Interviewer: The target is a ubiquitin-like domain-containing protein from Neopterygii: MEKVYQVNVIRIEGQSMTVDVAKSDEEFNNMSVLEFKKKLLEKLPPGSGTEASNLRVIFVDKQLQDDKKFSDYKIKDKSTLLVVARMDGGH

The starting minibinder has 89 residues: NPDLEELKKVNRKYLKKFKKELSKLKSKKERIEYLTKQKKKFEKIHKKYLKKKKEMEFESEEEKEFKNLKVIMPLVIVDTLLEMILENQ

Predicted starting complex, target first:
């Protein structure tokens, strides 16, 4: 079955977007925060200078850690995440 | 979804407010002081909300999520703006 699991992303600086994350519950629940950040970067303009390490993701009242999974934070289909991109000297 | 649209509005409202106040300040030092004071203010508001939340009843998990995000959003915005100023040396 080809259900697409999505999250809503509110960018503090930038336009908000809906991001396709997974096509199954298992893939969605096992999505790491780092892998999600990489998917999010694919939607950003090329040459922005932003890397996954420069993204902060907030769900509810926690900043998410890269090595954790969506299921660790109880993120569900259509959950809303806040995203901040840092402009450090990292490029 | 009217809750999601409200969150987007809250983000724009606070971001616009803080940027307007920052534009009135002439020095980096003044801007850091302003944002640091705002951060402390919203940290206190967030802590009060967390204590109050224990006694609150929500109609759904979704409502709980949106209200939590709405309360933390100004803190996230202030922290973001402060981090940007500190990194822009």
């Amino acid at each position: 079955m080809e259900k697409v699991y999505q999250v809503n992303v509110i960018r503090i600086e930038g336009q908000s977007m809906t991001v396709d994350v997974a096509k199954s519950d298992e893939e969605f629940n096992n999505m790491s925060v780092l892998e999600f950040k990489k998917k999010l970067l694919e939607k950003l303009p090329p040459g922005s200078g932003t890397e996954a390490s420069n993204l902060r993701v907030i769900f509810v009242d926690k900043q998410l850690q890269d090595d954790k999974k969506f299921s660790d934070y109880k993120i569900k289909d259509k959950s809303t995440l806040l995203v901040v991109a840092r402009m450090d000297g990292g490029h | 979804n009217p809750d999601l649209e409200e969150l987007k509005k809250v983000n724009r409202k606070y971001l616009k407010k803080f940027k307007k106040e920052l534009s009135k300040l002439k020095s980096k030092k003044e801007r850091i002081e302003y944002l640091t004071k705002q951060k402390k203010k919203f940290e206190k508001i967030h802590k009060k909300y967390l204590k109050k939340k224990k006694e609150m009843e929500f109609e759904s998990e979704e409502e709980k999520e949106f209200k939590n995000l709405k309360v933390i959003m100004p803190l996230v915005i202030v922290d973001t703006l402060l981090e940007m100023i500190l990194e822009n040396q």

Where do they meet?

Designer: Binder helices 1 and 3 cover a hydrophobic patch on the target's strands and loops: Ile10, Ile12, Ile58, Val60, Leu82 and Val84. Around it lie the target's charged Glu13, Arg56, Asp61 and Arg86. All structures and binding effects here are computed, not measured.

Interviewer: How does N11A+V76I affect the bound state?

Designer: It is predicted to be destabilised. In the starting binder, Asn11 touches target Ile10 and Ile12 and hydrogen-bonds to the Arg11 backbone, while binder Val76 meets target Ile12 and Ile58. The variant cannot be placed reliably, and neither swap can be blamed alone. The start remains the current lead.

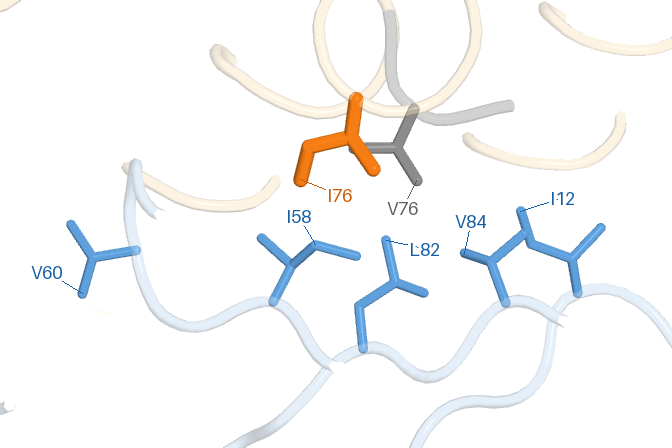
V76I near target Ile12, Ile58 and Leu82, with the old side chain gray, the new orange and target residues blue. Throughout, dashed lines are the polar contacts of just the one model drawn; only those that persist from model to model count as bonds in the text.

Interviewer: Does L7E make a better or worse binder?

Designer: A worse one, by prediction. Leu7, on binder helix 1, rests against target Ile10. The new geometry is uncertain, but a charge probably suits that greasy surface poorly.

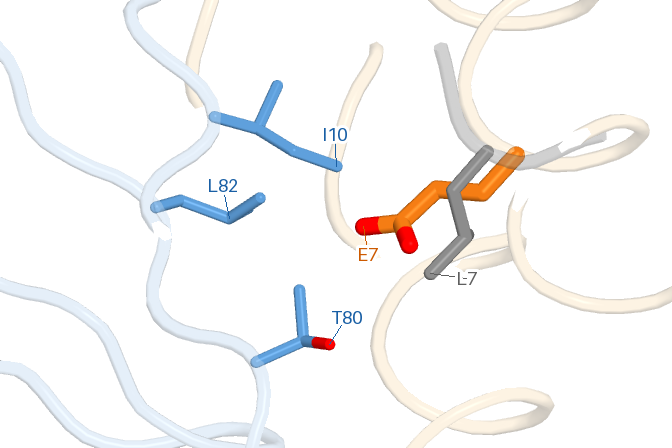
L7E, overlaid on the earlier pose, near target Ile10, Thr80 and Leu82.

Interviewer: Should E65W keep, gain or lose binding?

Designer: It is expected to lose binding. Glu65, on binder helix 3, lies against target Phe59 and Val60. Tryptophan may be too bulky there, though no dependable pose shows this.

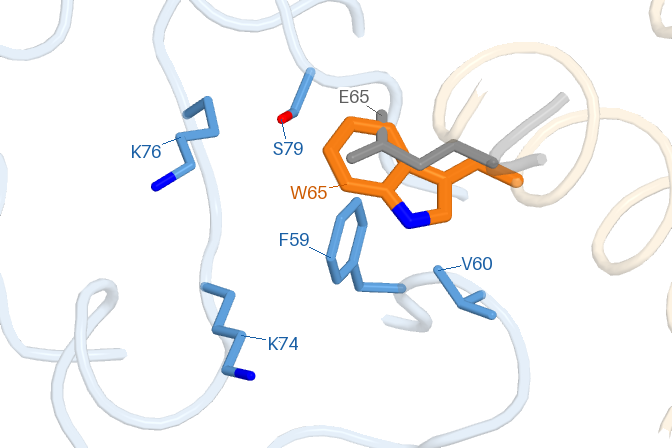
E65W near target Phe59 and Val60.

Interviewer: Is L7I bad news for binding?

Designer: No, the prediction is neutral, so Leu7 stays. Isoleucine could offer target Ile10 a similar hydrophobic surface, but this variant's placement is uncertain.

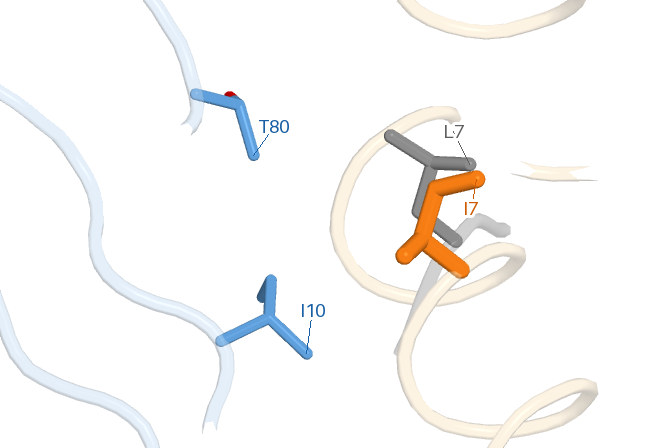
L7I near target Ile10 and Thr80.

Interviewer: What does E65N+T80Y do to the bound state?

Designer: It greatly stabilises the modelled complex, and this variant becomes the current lead. Binder Asn65 keeps the contacts with target Phe59 and Val60, adding a hydrogen bond to the latter's backbone. Binder Tyr80 covers target Ile12 and Val84, as threonine does, but also reaches and hydrogen-bonds to Glu13. Elsewhere, binder Asn11 gains a bond to the target's Ile12 backbone, while binder Asp79 loses its salt bridge to target Arg56. Either swap, or both, could drive the gain.

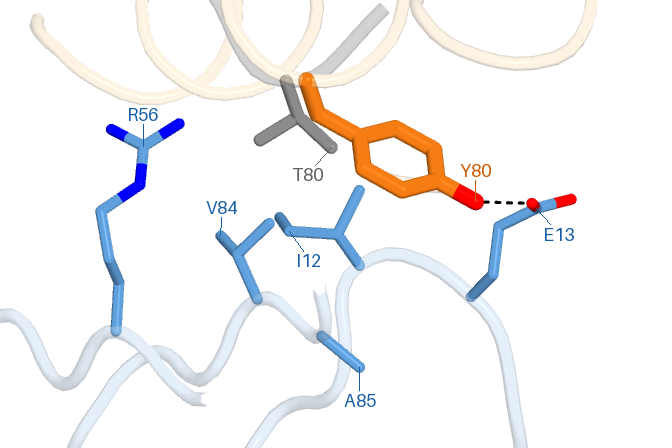
T80Y near target Ile12, Glu13 and Val84.

Interviewer: Is the binder better or worse with F66M+E83N?

Designer: Far worse, as computed. Binder Phe66 has no consistent target contact, whereas Glu83 pairs with target Arg56 and touches Arg86. Losing that charge is a plausible cause, but the variant has no reliable pose, and F66M might disturb the binder's fold.

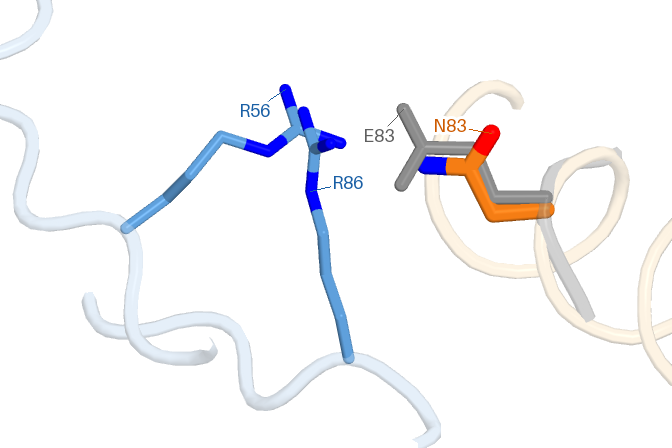
E83N, overlaid on the earlier pose, near target Arg56 and Arg86.

Interviewer: Would N11Y keep, gain or lose binding?

Designer: A large loss is expected. Binder Asn11 hydrogen-bonds to the backbone of target Arg11 and Ile12. No clear pose emerges with tyrosine, whose ring probably cannot fit where the small amide makes those bonds.

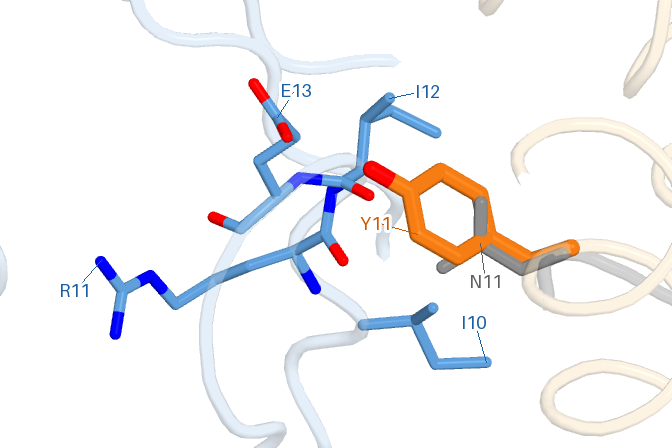
N11Y, overlaid on the earlier pose, near target Ile10, Arg11 and Ile12.

Interviewer: Is K19R+N65S bad news?

Designer: No, predicted binding is comparable, and the current lead stays. Binder Arg19 preserves lysine's salt bridge to target Glu13. The shorter Ser65 only grazes target Phe59 and Val60, without the backbone bond, suggesting that bond is dispensable.

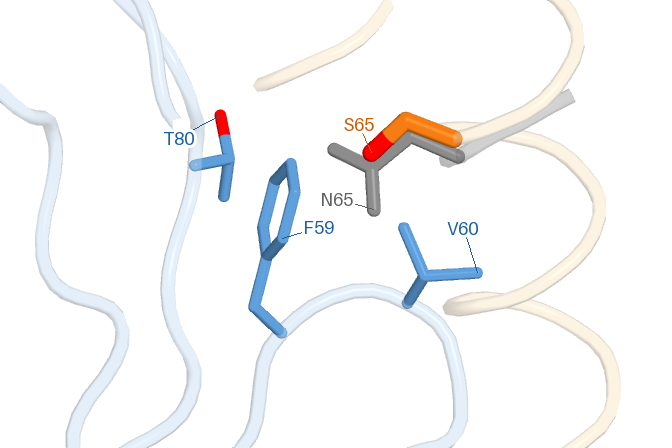
N65S near target Phe59, Val60 and Thr80.

Interviewer: How does the bound state respond to D79W?

Designer: It is destabilised in the prediction. Neither side chain at binder position 79 holds a steady target contact, so local contacts don't explain it. Farther away, binder Asn65 loses target Phe59 and its bond to the Val60 backbone.

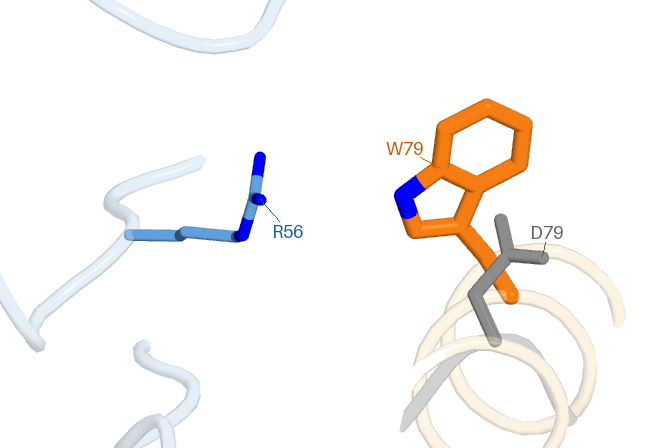
D79W near target Arg56.

Interviewer: Better or worse with L4F?

Designer: Predicted to be better, so it joins the current lead. On binder helix 1, Leu4 touches target Asn8 and Ile10; phenylalanine also reaches Val9 and Met17. Binder Leu7 gains contact with target Thr80. Broader packing across the strands seems to outweigh binder Asn65 losing target Phe59 and the Val60 backbone bond.

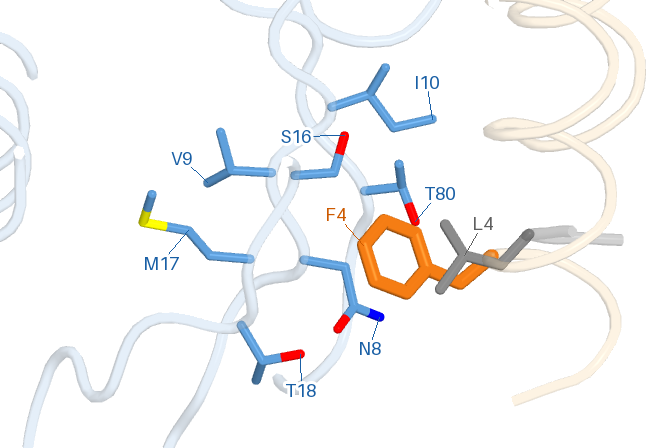
L4F near target Asn8, Val9, Ile10 and Met17.

Interviewer: Is E83R expected to keep, gain or lose binding?

Designer: It is expected to lose a great deal. Binder Glu83 forms a salt bridge with target Arg56. The variant's pose is unresolved, but a positive charge facing target Arg56 and Arg86 is presumably repelled.

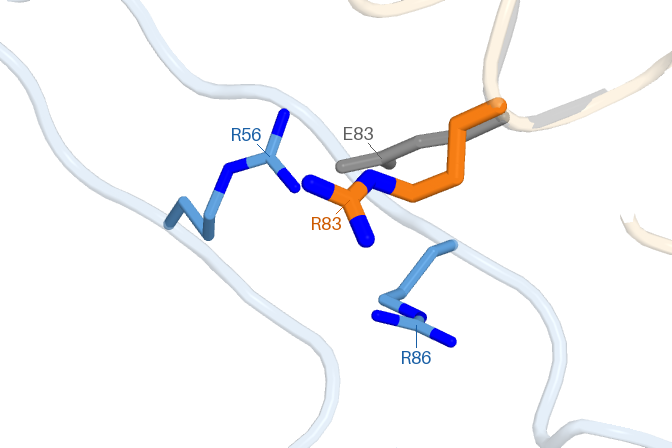
E83R, overlaid on the earlier pose, near target Arg56 and Arg86.

Interviewer: Is L7Q bad news for binding?

Designer: Yes, predicted binding suffers badly. Binder Leu7 touches target Ile10 and Thr80, and glutamine keeps only the latter. Binder Phe4 also loses target Val9, and binder Asn11 its bond to target Arg11. A polar residue here apparently loosens helix 1's grip.

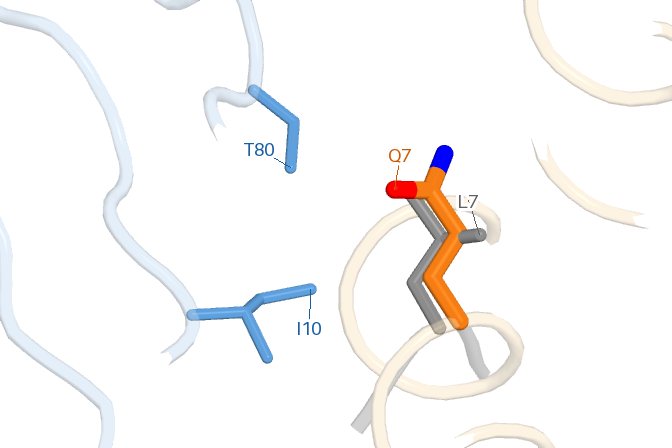
L7Q near target Ile10 and Thr80.

Interviewer: What is the impact of Y80V on the bound state?

Designer: The computed complex is destabilised. Valine still meets target Ile12 and Val84 but lacks tyrosine's packing and hydrogen bond with Glu13. Binder Asn11 also loses its bond to target Ile12. This single swap supports a contribution from tyrosine, probably through its reach and hydroxyl.

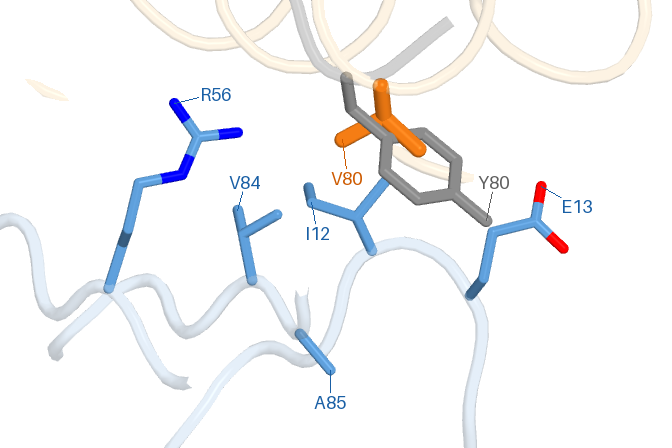
Y80V near target Ile12, Glu13 and Val84.

Interviewer: Does V76I+E87K give a better or worse binder?

Designer: Neither; it is predicted to be comparable and isn't kept. Binder residue 76 retains target Ile58 and trades Ile12 for Leu82. Binder Lys87 touches target Met87, replacing glutamate's salt bridge to Arg86. A new bridge from binder Lys53 to target Asp61 may compensate.

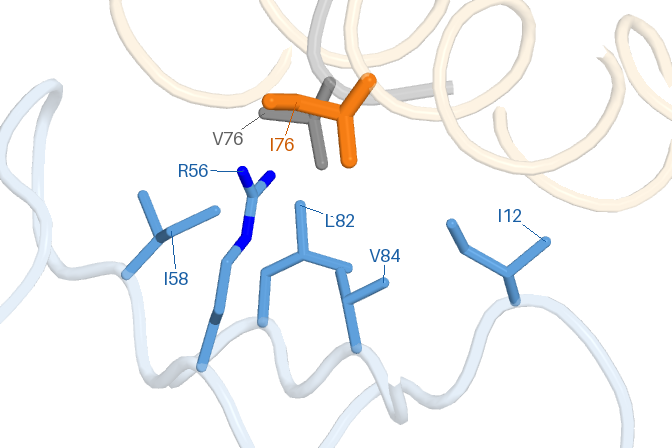
V76I near target Ile12, Ile58 and Leu82.

Interviewer: Should L7Q+L69M keep, gain or lose binding?

Designer: A loss is predicted. Binder Gln7 retains both target Ile10 and Thr80 this time, though its amide probably suits Ile10 less than leucine does. Binder Met69 keeps target Thr80 and Leu82 but drops Val60, and binder Asn11 loses its bond to target Ile12.

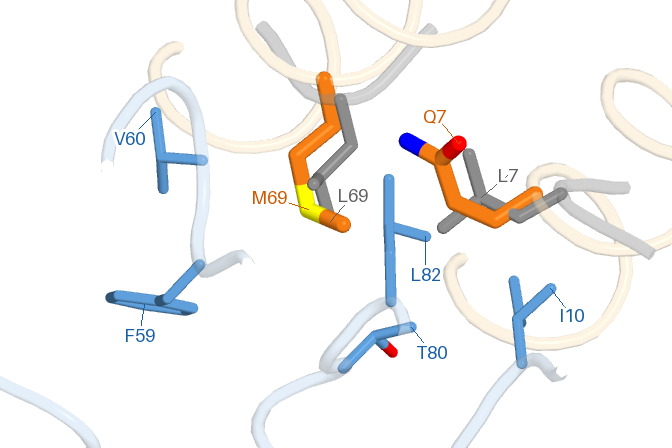
L7Q+L69M near target Ile10, Val60, Thr80 and Leu82.

Interviewer: Is L69Q bad news?

Designer: No, good news: predicted binding rises, making this the current lead. On binder helix 3, Leu69 touches target Val60, Thr80 and Leu82. Glutamine keeps Val60 and hydrogen-bonds to the target's Thr80 backbone. Finding a partner for its amide plausibly repays the lost packing.

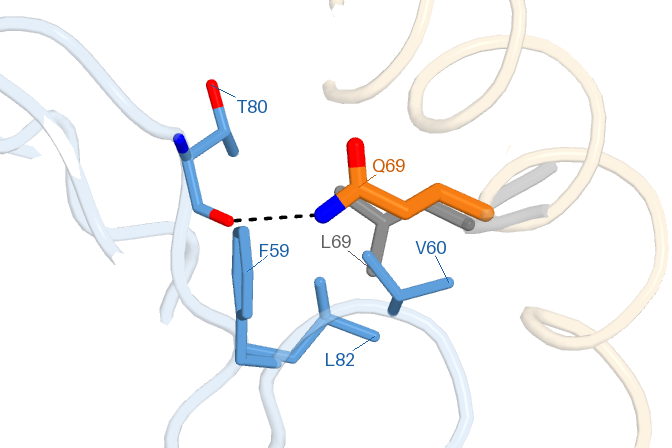
L69Q near target Val60, Thr80 and Leu82.

Interviewer: How does V76L+E83D affect the bound state?

Designer: Its predicted stability is about the same, so neither swap stays. Binder Leu76 keeps target Ile58 and Leu82 but loses Ile12. The shorter Asp83 still pairs with target Arg56, though no longer with Arg86. Preserving hydrophobicity and negative charge seems sufficient.

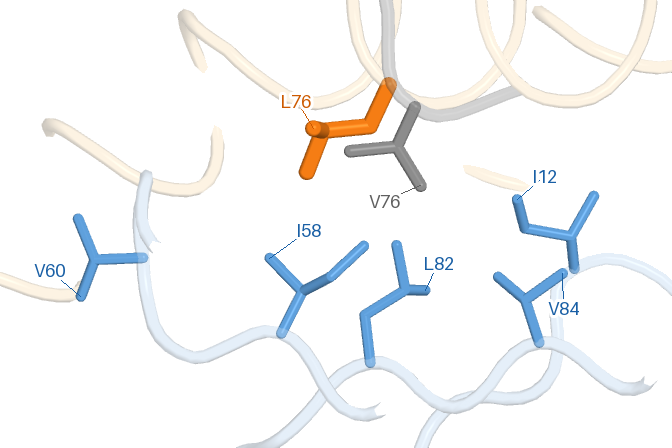
V76L near target Ile12, Ile58 and Leu82.

Interviewer: Which design comes out best overall?

Designer: L4F+E65N+L69Q+T80Y, with a confidently modelled interface and far better predicted binding than the start: NPDFEELKKVNRKYLKKFKKELSKLKSKKERIEYLTKQKKKFEKIHKKYLKKKKEMEFESEEEKNFKNQKVIMPLVIVDYLLEMILENQ

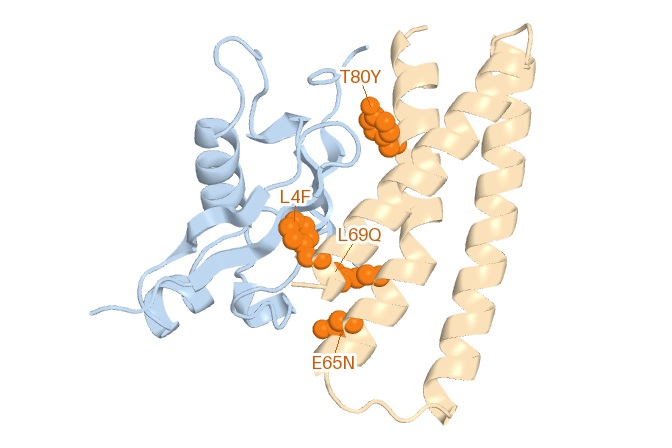
The final complex, with the target pale blue, the binder pale orange and the L4F+E65N+L69Q+T80Y side chains as orange spheres.

Interviewer: What does this target want from a binder?

Designer: The predictions favor hydrophobic cover with well-placed polar contacts. On binder helix 1, that means an aromatic at 4 and an aliphatic at 7 over target Ile10, plus a small amide at 11 for the target's backbone.

On helix 3, they favor glutamine at 69 for the target's Thr80 backbone, tyrosine at 80 spanning target Ile12, Glu13 and Val84, and an acid at 83 facing target Arg56. Paired swaps suggest some freedom among small polar residues at binder position 65 and branched hydrophobics at 76.

In the binder, they argue against polar residues at 7, bulky aromatics at 11, 65 or 79, shrinking Tyr80, and a positive charge at 83.